The target is an S1 motif domain-containing protein from Actinomycetes, possibly just one domain of it.

Target sequence: MSDLTPRRVRGTVTRHEPYGFYVDFGEKAEGVVVVTMVAQDSSESNPPFPAVGAVIDAVLLGYTEIGGEPRLSVRPQDFESLDE

Starting nanobody, numbered sequentially along the chain: QVQLVESGGGLVQAGGSLRLSCAASGRTFSIKSMGWFRQAPGKEREIVGAINWDGGSTYYADSVRGRVTISRDYAQNTVYLQMNSLKPEDTAVYYCAADPGDLSEAGLHARFFFYWGQGTQVTVSS

The two are predicted to dock like this:
Amino acid sequence: MSDLTPRRVRGTVTRHEPYGFYVDFGEKAEGVVVVTMVAQDSSESNPPFPAVGAVIDAVLLGYTEIGGEPRLSVRPQDFESLDE
Amino acid sequence: QVQLVESGGGLVQAGGSLRLSCAASGRTFSIKSMGWFRQAPGKEREIVGAINWDGGSTYYADSVRGRVTISRDYAQNTVYLQMNSLKPEDTAVYYCAADPGDLSEAGLHARFFFYWGQGTQVTVSS
């Protein structure tokens, strides 16, 4: 049913929030990339979010239990896990 | 995937103590943070505290600060919540949660934790 996760998706960033950003990737609900699922670099404080309107690739991790919200990641290790 | 099992709940008198445990199993190598949430009847599930698995950083909600301690047993994939000086308002179902992302204050909301246990009841009587 939702067993096509994890998988690569492509979408457009629709808005930023303090906790992360949202992506329209063609499903009914937008997915969320929580700040902890953005690629970490060497401690330059908060990682920058892609600009609103940007087209990006992400990994759909699945859907959260509490809200059913699609949960996305842009961490390199999550993309690498798809090839395993 | 990841299963979380809480234990240690029960009935305790005000001023007393309880220790909750949360054991994780399955693909636990992917977990980066674990936390405790609680939900009283008619209220939303709220954070109690959380721990960053690799770095040991901790967070505690103001309502419990100074009364709770989170610790981990890395070898057993287990997180503990020691609760002291319990009050009737601490009565709730306590849930263990885990997430593949590191701990961040901006992400400390129940909606953002990916894995959940079934909960354990804590009742504090006056």

All structures and outcomes here come from computer prediction, and none from experiment.

What happens when G101R, S104T and A110Y enter CDR3 of the starting nanobody, the first template? Gly101 grazes target Thr36, Met37 and Arg75, Ser104 grazes target Val35 and Thr36, and Ala110 grazes target Ile66.

Result: The variant is predicted to bind much worse and cannot be placed reliably. Every side chain grows, so crowding is plausible, but no single mutation can be blamed.

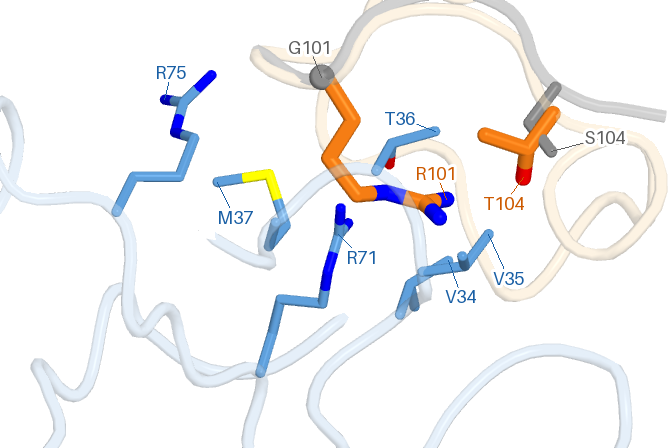
G101R and S104T, laid onto the template's pose near target Thr36, Met37 and Arg75, with old side chains gray, new ones orange and target residues blue. Each close-up shows one of several predicted models, with close polar atoms joined by dashes; the discussion ignores those that don't recur across predictions.

What does A110V do alone, where the binder's alanine lightly touches target Ile66?

Result: Predicted binding is greatly reduced, with no dependable pose. Valine branches next to the backbone and may not fit this part of the loop.

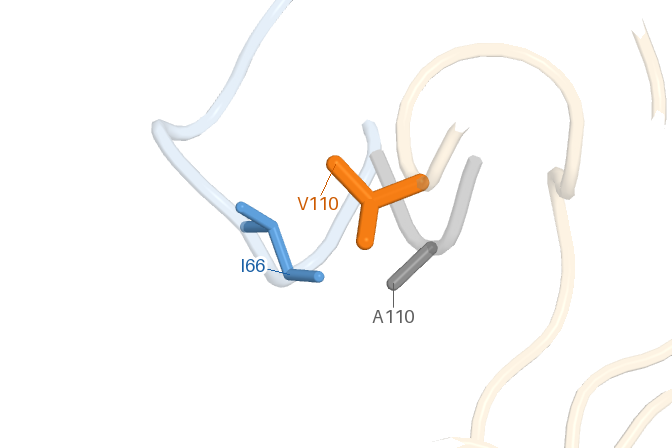
A110V beside target Ile66.

CDR3 residue Glu105 has no steady contact with the target. How does the charge reversal E105R fare?

Result: The variant is expected to be a stronger binder and becomes the template. Arg105 also lacks a steady partner, though binder Phe114 gains packing against target Tyr63 and Thr64. The target is acidic overall, so longer-range attraction may contribute.

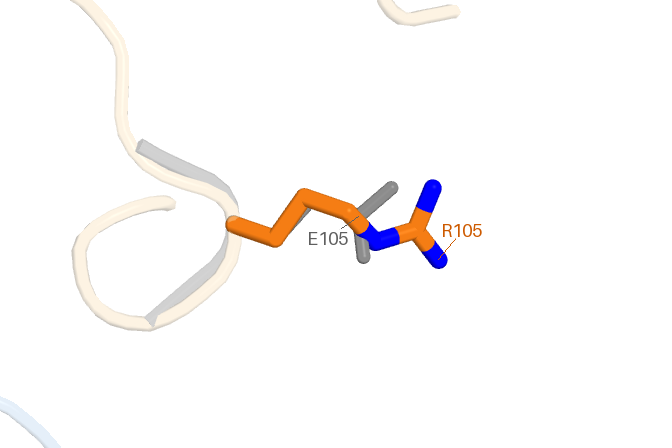
E105R, with no target residue close enough to draw.

What follows from D102I, R111Y and F112W in CDR3? Asp102 brushes target Thr36. Arg111 hydrogen-bonds to target Tyr22 and forms a salt bridge with Glu69. Phe112 packs against target Tyr19 and Val34, with a backbone hydrogen bond to Arg71.

Result: The combination is predicted to impair binding severely, leaving the pose uncertain. Tyrosine cannot preserve the salt bridge, although the other mutations may also matter.

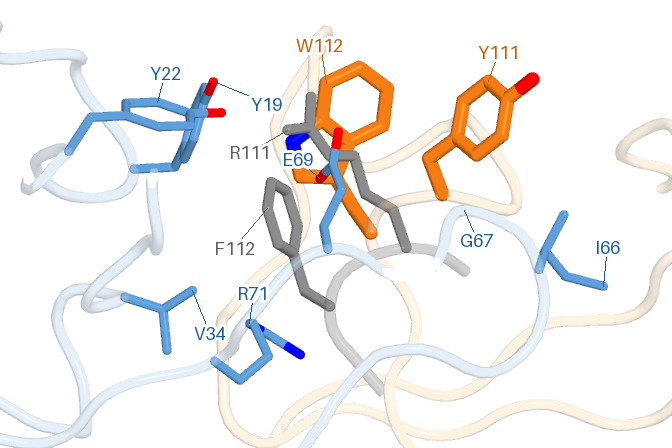
R111Y and F112W near target Tyr19, Tyr22, Glu69 and Arg71.

Pro100 in CDR3 rests against target Met37 and makes a backbone hydrogen bond to Arg75. What is the effect of P100L?

Result: The variant is predicted to bind worse. Leucine keeps both interactions, but binder Phe114 loses its packing on target Thr64, and framework Trp116 its packing on target Glu65. Proline's rigidity may help position the rest of the loop.

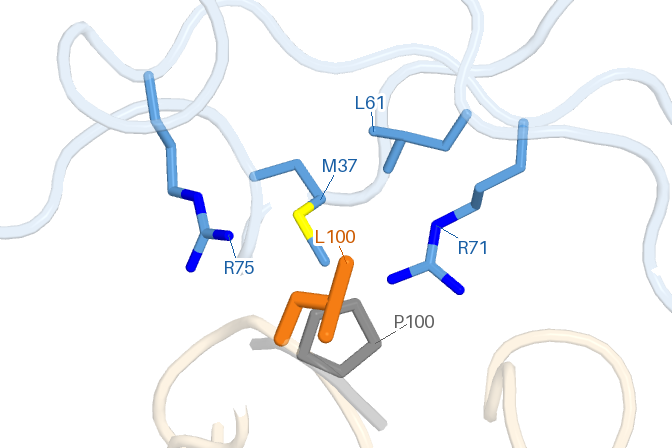
P100L near target Met37 and Arg75.

What does D99Y do at the start of CDR3, where Asp99 forms a salt bridge with target Arg71?

Result: A much weaker binder is expected, and no convincing pose emerges. A bulky, neutral ring replaces the negative charge that pairs with the arginine, which probably explains the loss.

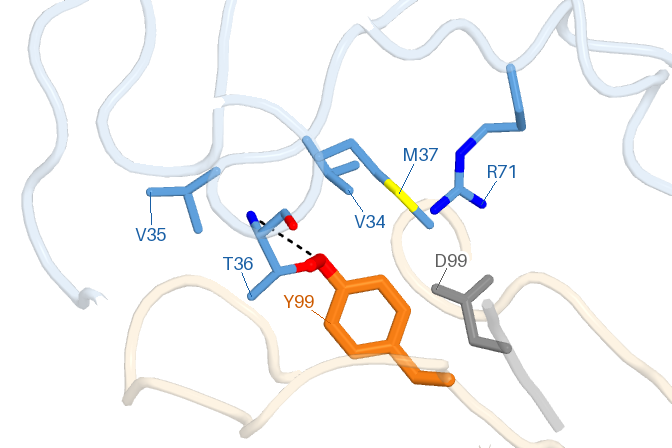
D99Y near target Met37 and Arg71.

Phe113 in CDR3 makes only glancing contact with target Arg71. How does F113W change things?

Result: Predicted binding is improved, and Trp113 joins the template. It has no steady target contact, and binder Phe114 no longer packs on target Thr64, so the contacts do not explain the gain.

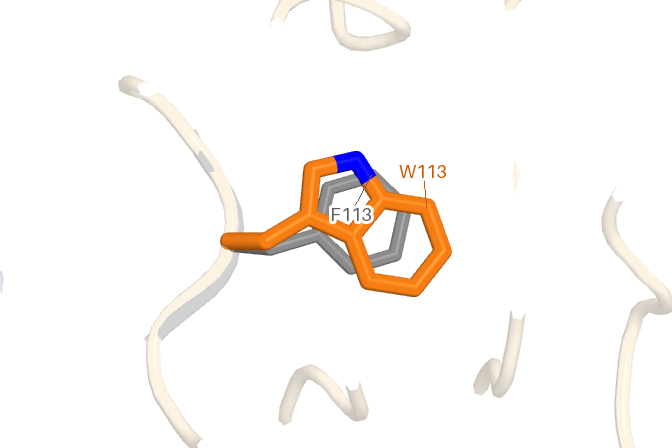
F113W, with no target residue close enough to draw.

How do G101A, R111K and F114D act together in CDR3? Gly101 lies lightly against target Thr36, Met37 and Arg75, Arg111 engages target Tyr22 and Glu69, and Phe114 packs on target Leu61, Gly62 and Arg71.

Result: The variant is predicted to bind far worse and has no reliable pose. Aspartate seems ill suited to the greasy surface of Leu61, but its effect is not isolated.

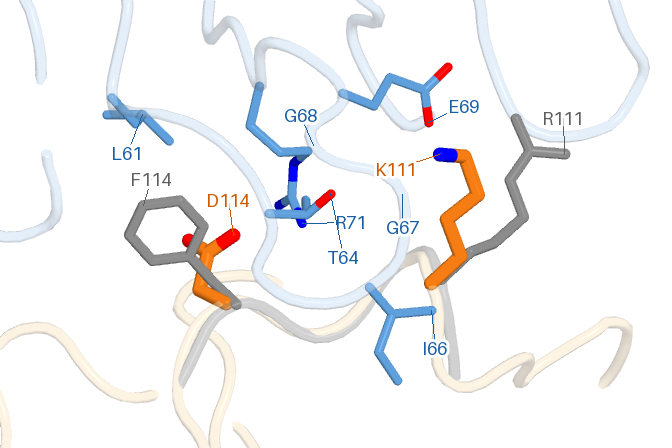
F114D and R111K, laid onto the template's pose near target Leu61, Glu69 and Arg71.

What about G101A alone, adding a methyl group where glycine skims target Thr36, Met37 and Arg75?

Result: This mutation is predicted to impair binding greatly. Ala101 packs on target Thr36 and Met37, binder Asp102 reaches target Ser42, and binder Phe112 meets target Val32. However, binder Arg111 loses its hydrogen bond to target Tyr22. Despite the added contacts, the loop may need glycine's small size or backbone freedom.

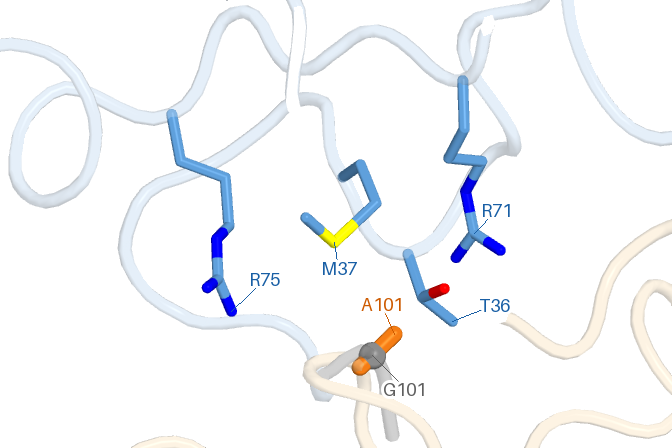
G101A near target Thr36, Met37 and Arg75.

His109 in CDR3 has no lasting target contact. What comes of H109I?

Result: The variant is expected to be a weaker binder. Ile109 finds no steady partner either, while binder Asp102 gains packing and a hydrogen bond with target Ser42. These contacts leave the decline unexplained.

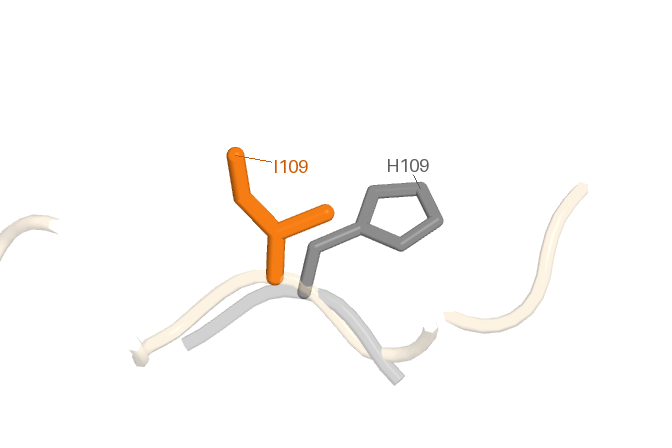
H109I, with no target residue close enough to draw.

What happens with G101F, F112L and F114N in CDR3? Gly101 grazes target Thr36, Met37 and Arg75. Phe112 packs on target Tyr19 with a backbone hydrogen bond to Arg71, and Phe114 covers target Leu61, Gly62 and Arg71.

Result: Predicted binding is sharply reduced, and the pose is unresolved. Since even alanine is poorly tolerated at position 101, phenylalanine there is a likely contributor.

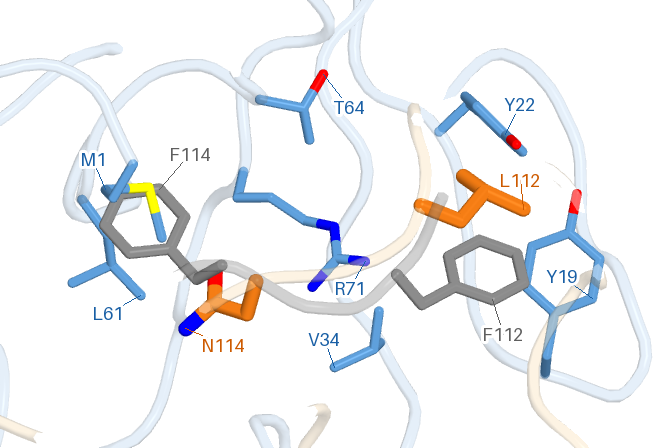
F114N and F112L near target Tyr19, Leu61 and Arg71.

How does G101I fare, putting a branched hydrophobic side chain where glycine brushes target Thr36, Met37 and Arg75?

Result: The variant is predicted to bind much worse, with no trustworthy placement. This supports the inference that the position has little tolerance for a side chain.

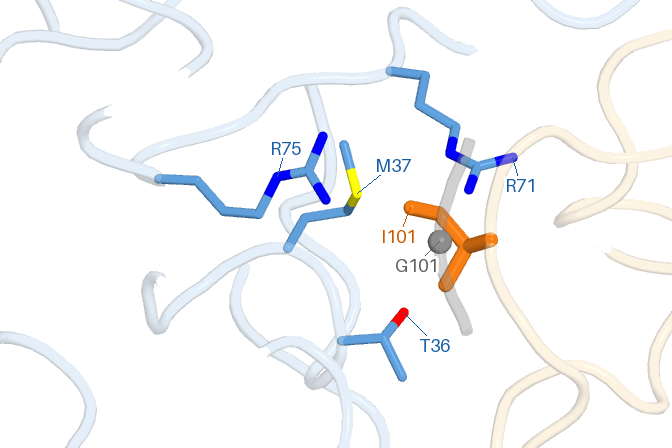
G101I near target Thr36, Met37 and Arg75.

Phe114 in CDR3 lies against target Leu61, Gly62 and Arg71. What does F114M do?

Result: Predicted binding is essentially unchanged, and the template stays. Met114 keeps that packing and adds a backbone-to-backbone hydrogen bond with target Glu65, to which binder Trp116 also gains a backbone hydrogen bond. A flexible hydrophobic chain apparently serves as well as a ring.

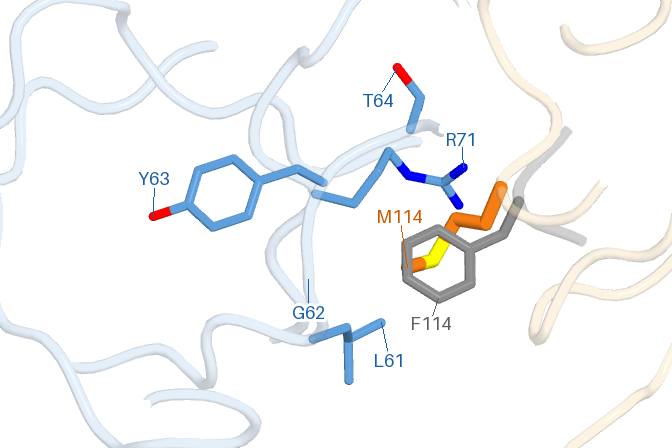
F114M near target Leu61, Gly62 and Arg71.

What does the unbranched side chain of A110M do where alanine just reaches target Ile66?

Result: A far weaker binder is expected. Met110 packs on Ile66, and the binder gains contacts with target Val32, Val34 and the Glu65 backbone. But binder Pro100 loses target Met37 and Arg75, and binder Trp116 stops packing on Glu65. Extra bulk at position 110 may displace the loop.

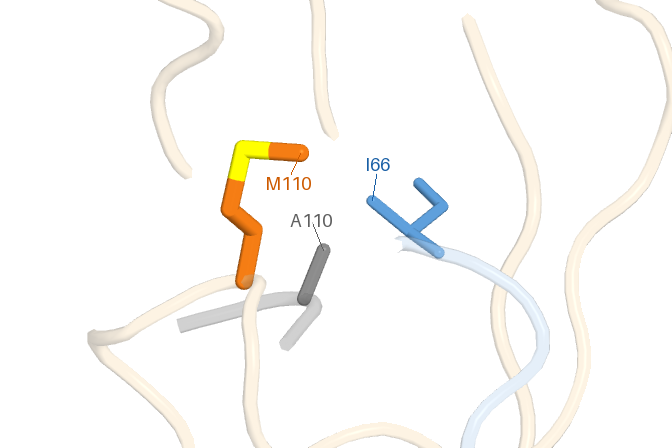
A110M beside target Ile66.

What follows from K32L in CDR1 with D99G and F112H in CDR3? Lys32 grazes target Arg75, Asp99 pairs with target Arg71, and Phe112 packs on target Tyr19 with a backbone hydrogen bond to Arg71.

Result: The variant is predicted to bind far worse and cannot be positioned with confidence. Removing the Asp99 salt bridge is a plausible cause, as with D99Y, though the other mutations may contribute.

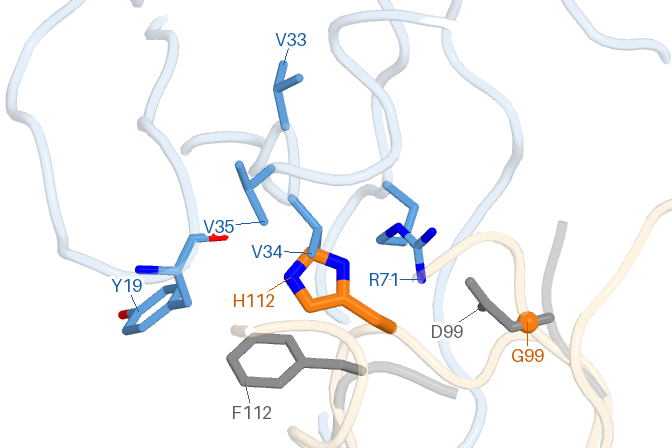
F112H and D99G, laid onto the template's pose near target Tyr19 and Arg71.

How does the CDR3 pair G101I and R111K behave? Gly101 skims target Thr36, Met37 and Arg75, while Arg111 bonds to target Tyr22 and Glu69.

Result: Predicted binding is greatly reduced, with no settled pose. G101I does this alone, so the variant cannot show whether lysine can stand in for arginine.

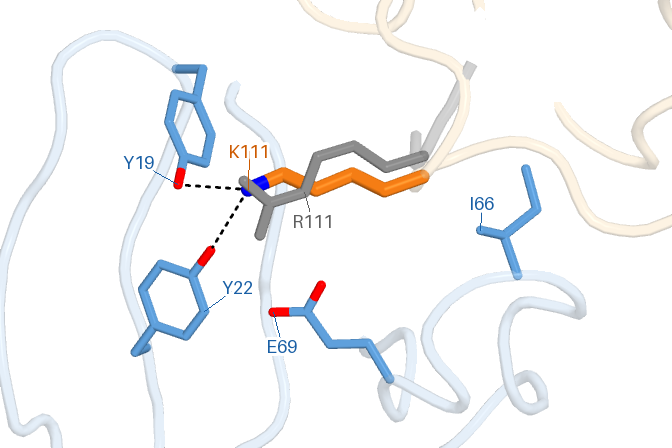
R111K near target Tyr22 and Glu69.

What happens when H109I, F112L and F114M are combined in CDR3? His109 has no steady partner, Phe112 contacts target Tyr19 and Arg71, and Phe114 packs on target Leu61, Gly62 and Arg71.

Result: The combination is predicted to improve binding and becomes the template. Ile109 and Leu112 both pack on target Tyr19, which binder Ala106 leaves, and Leu112 keeps the backbone hydrogen bond to Arg71. Met114 packs on Leu61 and Gly62 and bonds backbone to backbone with target Glu65. Binder Asp102 gains target Ser42, and binder Arg105 hydrogen-bonds to the backbone of target Pro18. Separately, H109I is unfavorable and F114M neutral, so the smaller Leu112 may make room for Ile109, though this is not isolated.

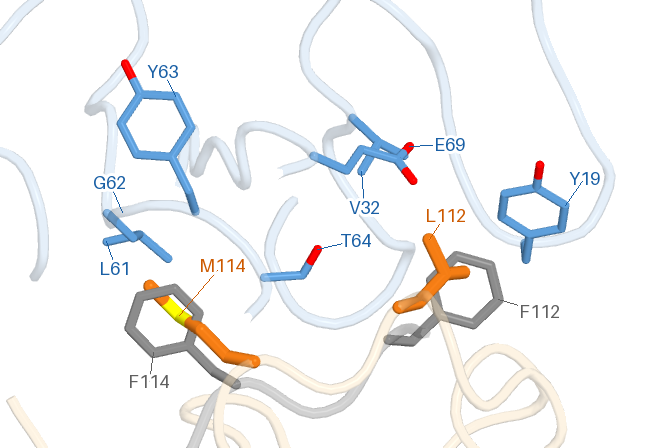
F114M and F112L near target Tyr19, Leu61 and Gly62.

What do G101D, I109Y and L112D do in CDR3? Gly101 grazes target Thr36 and Met37. Ile109 and Leu112 lie against target Tyr19, and Leu112 has a backbone hydrogen bond to target Arg71.

Result: The variant is expected to be a much weaker binder, with no credible pose. Losing Gly101 and placing a charge against the tyrosine ring are both plausible causes.

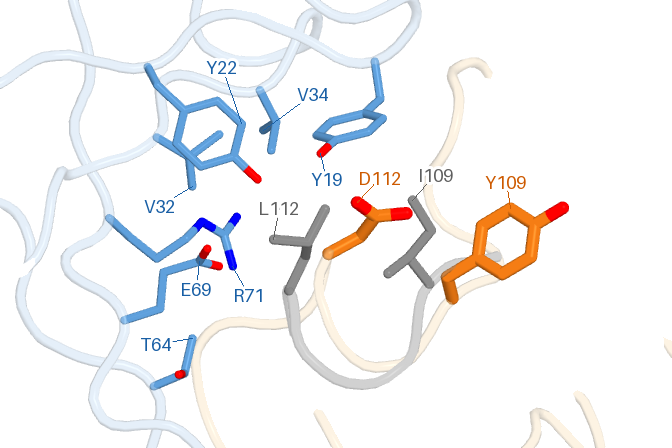
L112D and I109Y near target Tyr19 and Arg71.

Asp102 packs against and hydrogen-bonds to target Ser42, while Gly107 has no steady target contact. How do the CDR3 mutations D102P and G107S fare?

Result: The variant is predicted to bind better, and both mutations are kept. Pro102 gives up the hydrogen bond but packs on target Thr36 and Ser42, while Ser107 has no steady partner. Proline may stiffen the loop, but the pair shares the credit.

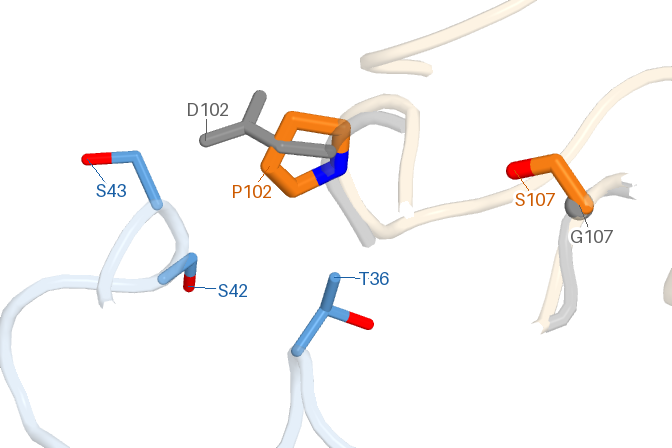
D102P and G107S near target Thr36, Ser42 and Ser43.

This variant is the best overall. It carries D102P, E105R, G107S, H109I, F112L, F113W and F114M, has a confidently modelled interface, and is predicted to bind far better than the starting nanobody.

Final sequence: QVQLVESGGGLVQAGGSLRLSCAASGRTFSIKSMGWFRQAPGKEREIVGAINWDGGSTYYADSVRGRVTISRDYAQNTVYLQMNSLKPEDTAVYYCAADPGPLSRASLIARLWMYWGQGTQVTVSS

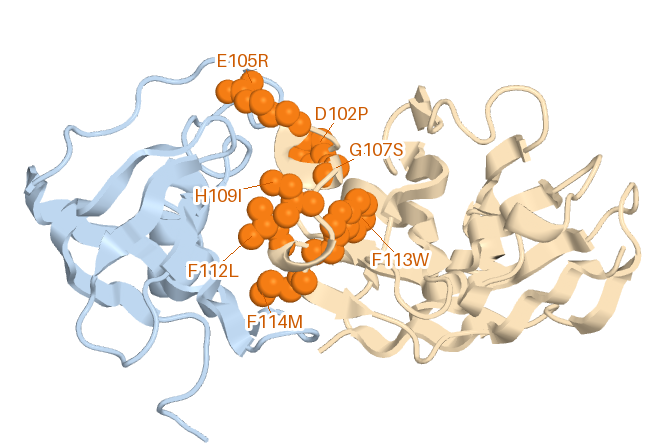
The final complex, with the target pale blue, the binder pale orange and side chains that differ from the start as orange spheres.

The predictions favor an interface carried by CDR3 and anchored by complementary charges. Binder Asp99 pairs with target Arg71, and binder Arg111 pairs with target Glu69 while hydrogen-bonding to Tyr19 and Tyr22. Arginine is also favored over glutamate at binder position 105, where it ultimately packs on target Pro18 and Val35 and bonds to the backbone of Pro18 and Ser45.

Around these, the predictions favor hydrophobic side chains: binder Ile109 and Leu112 together on target Tyr19, and methionine or phenylalanine at binder position 114 on target Leu61 and Gly62. Binder Pro100 rests on target Met37, and binder Pro102 on target Thr36 and Ser42. Framework Arg45 and Trp116 pack on target Ile66, and Trp113 is preferred without an evident contact.

The predictions argue against replacing Gly101, enlarging Ala110 or removing the charge of Asp99. Replacing Arg111 or putting polar residues at positions 112 and 114 also looks unfavorable, though those changes appear only in combinations. A light contact is not necessarily spare room, and added contacts can accompany weaker predicted binding.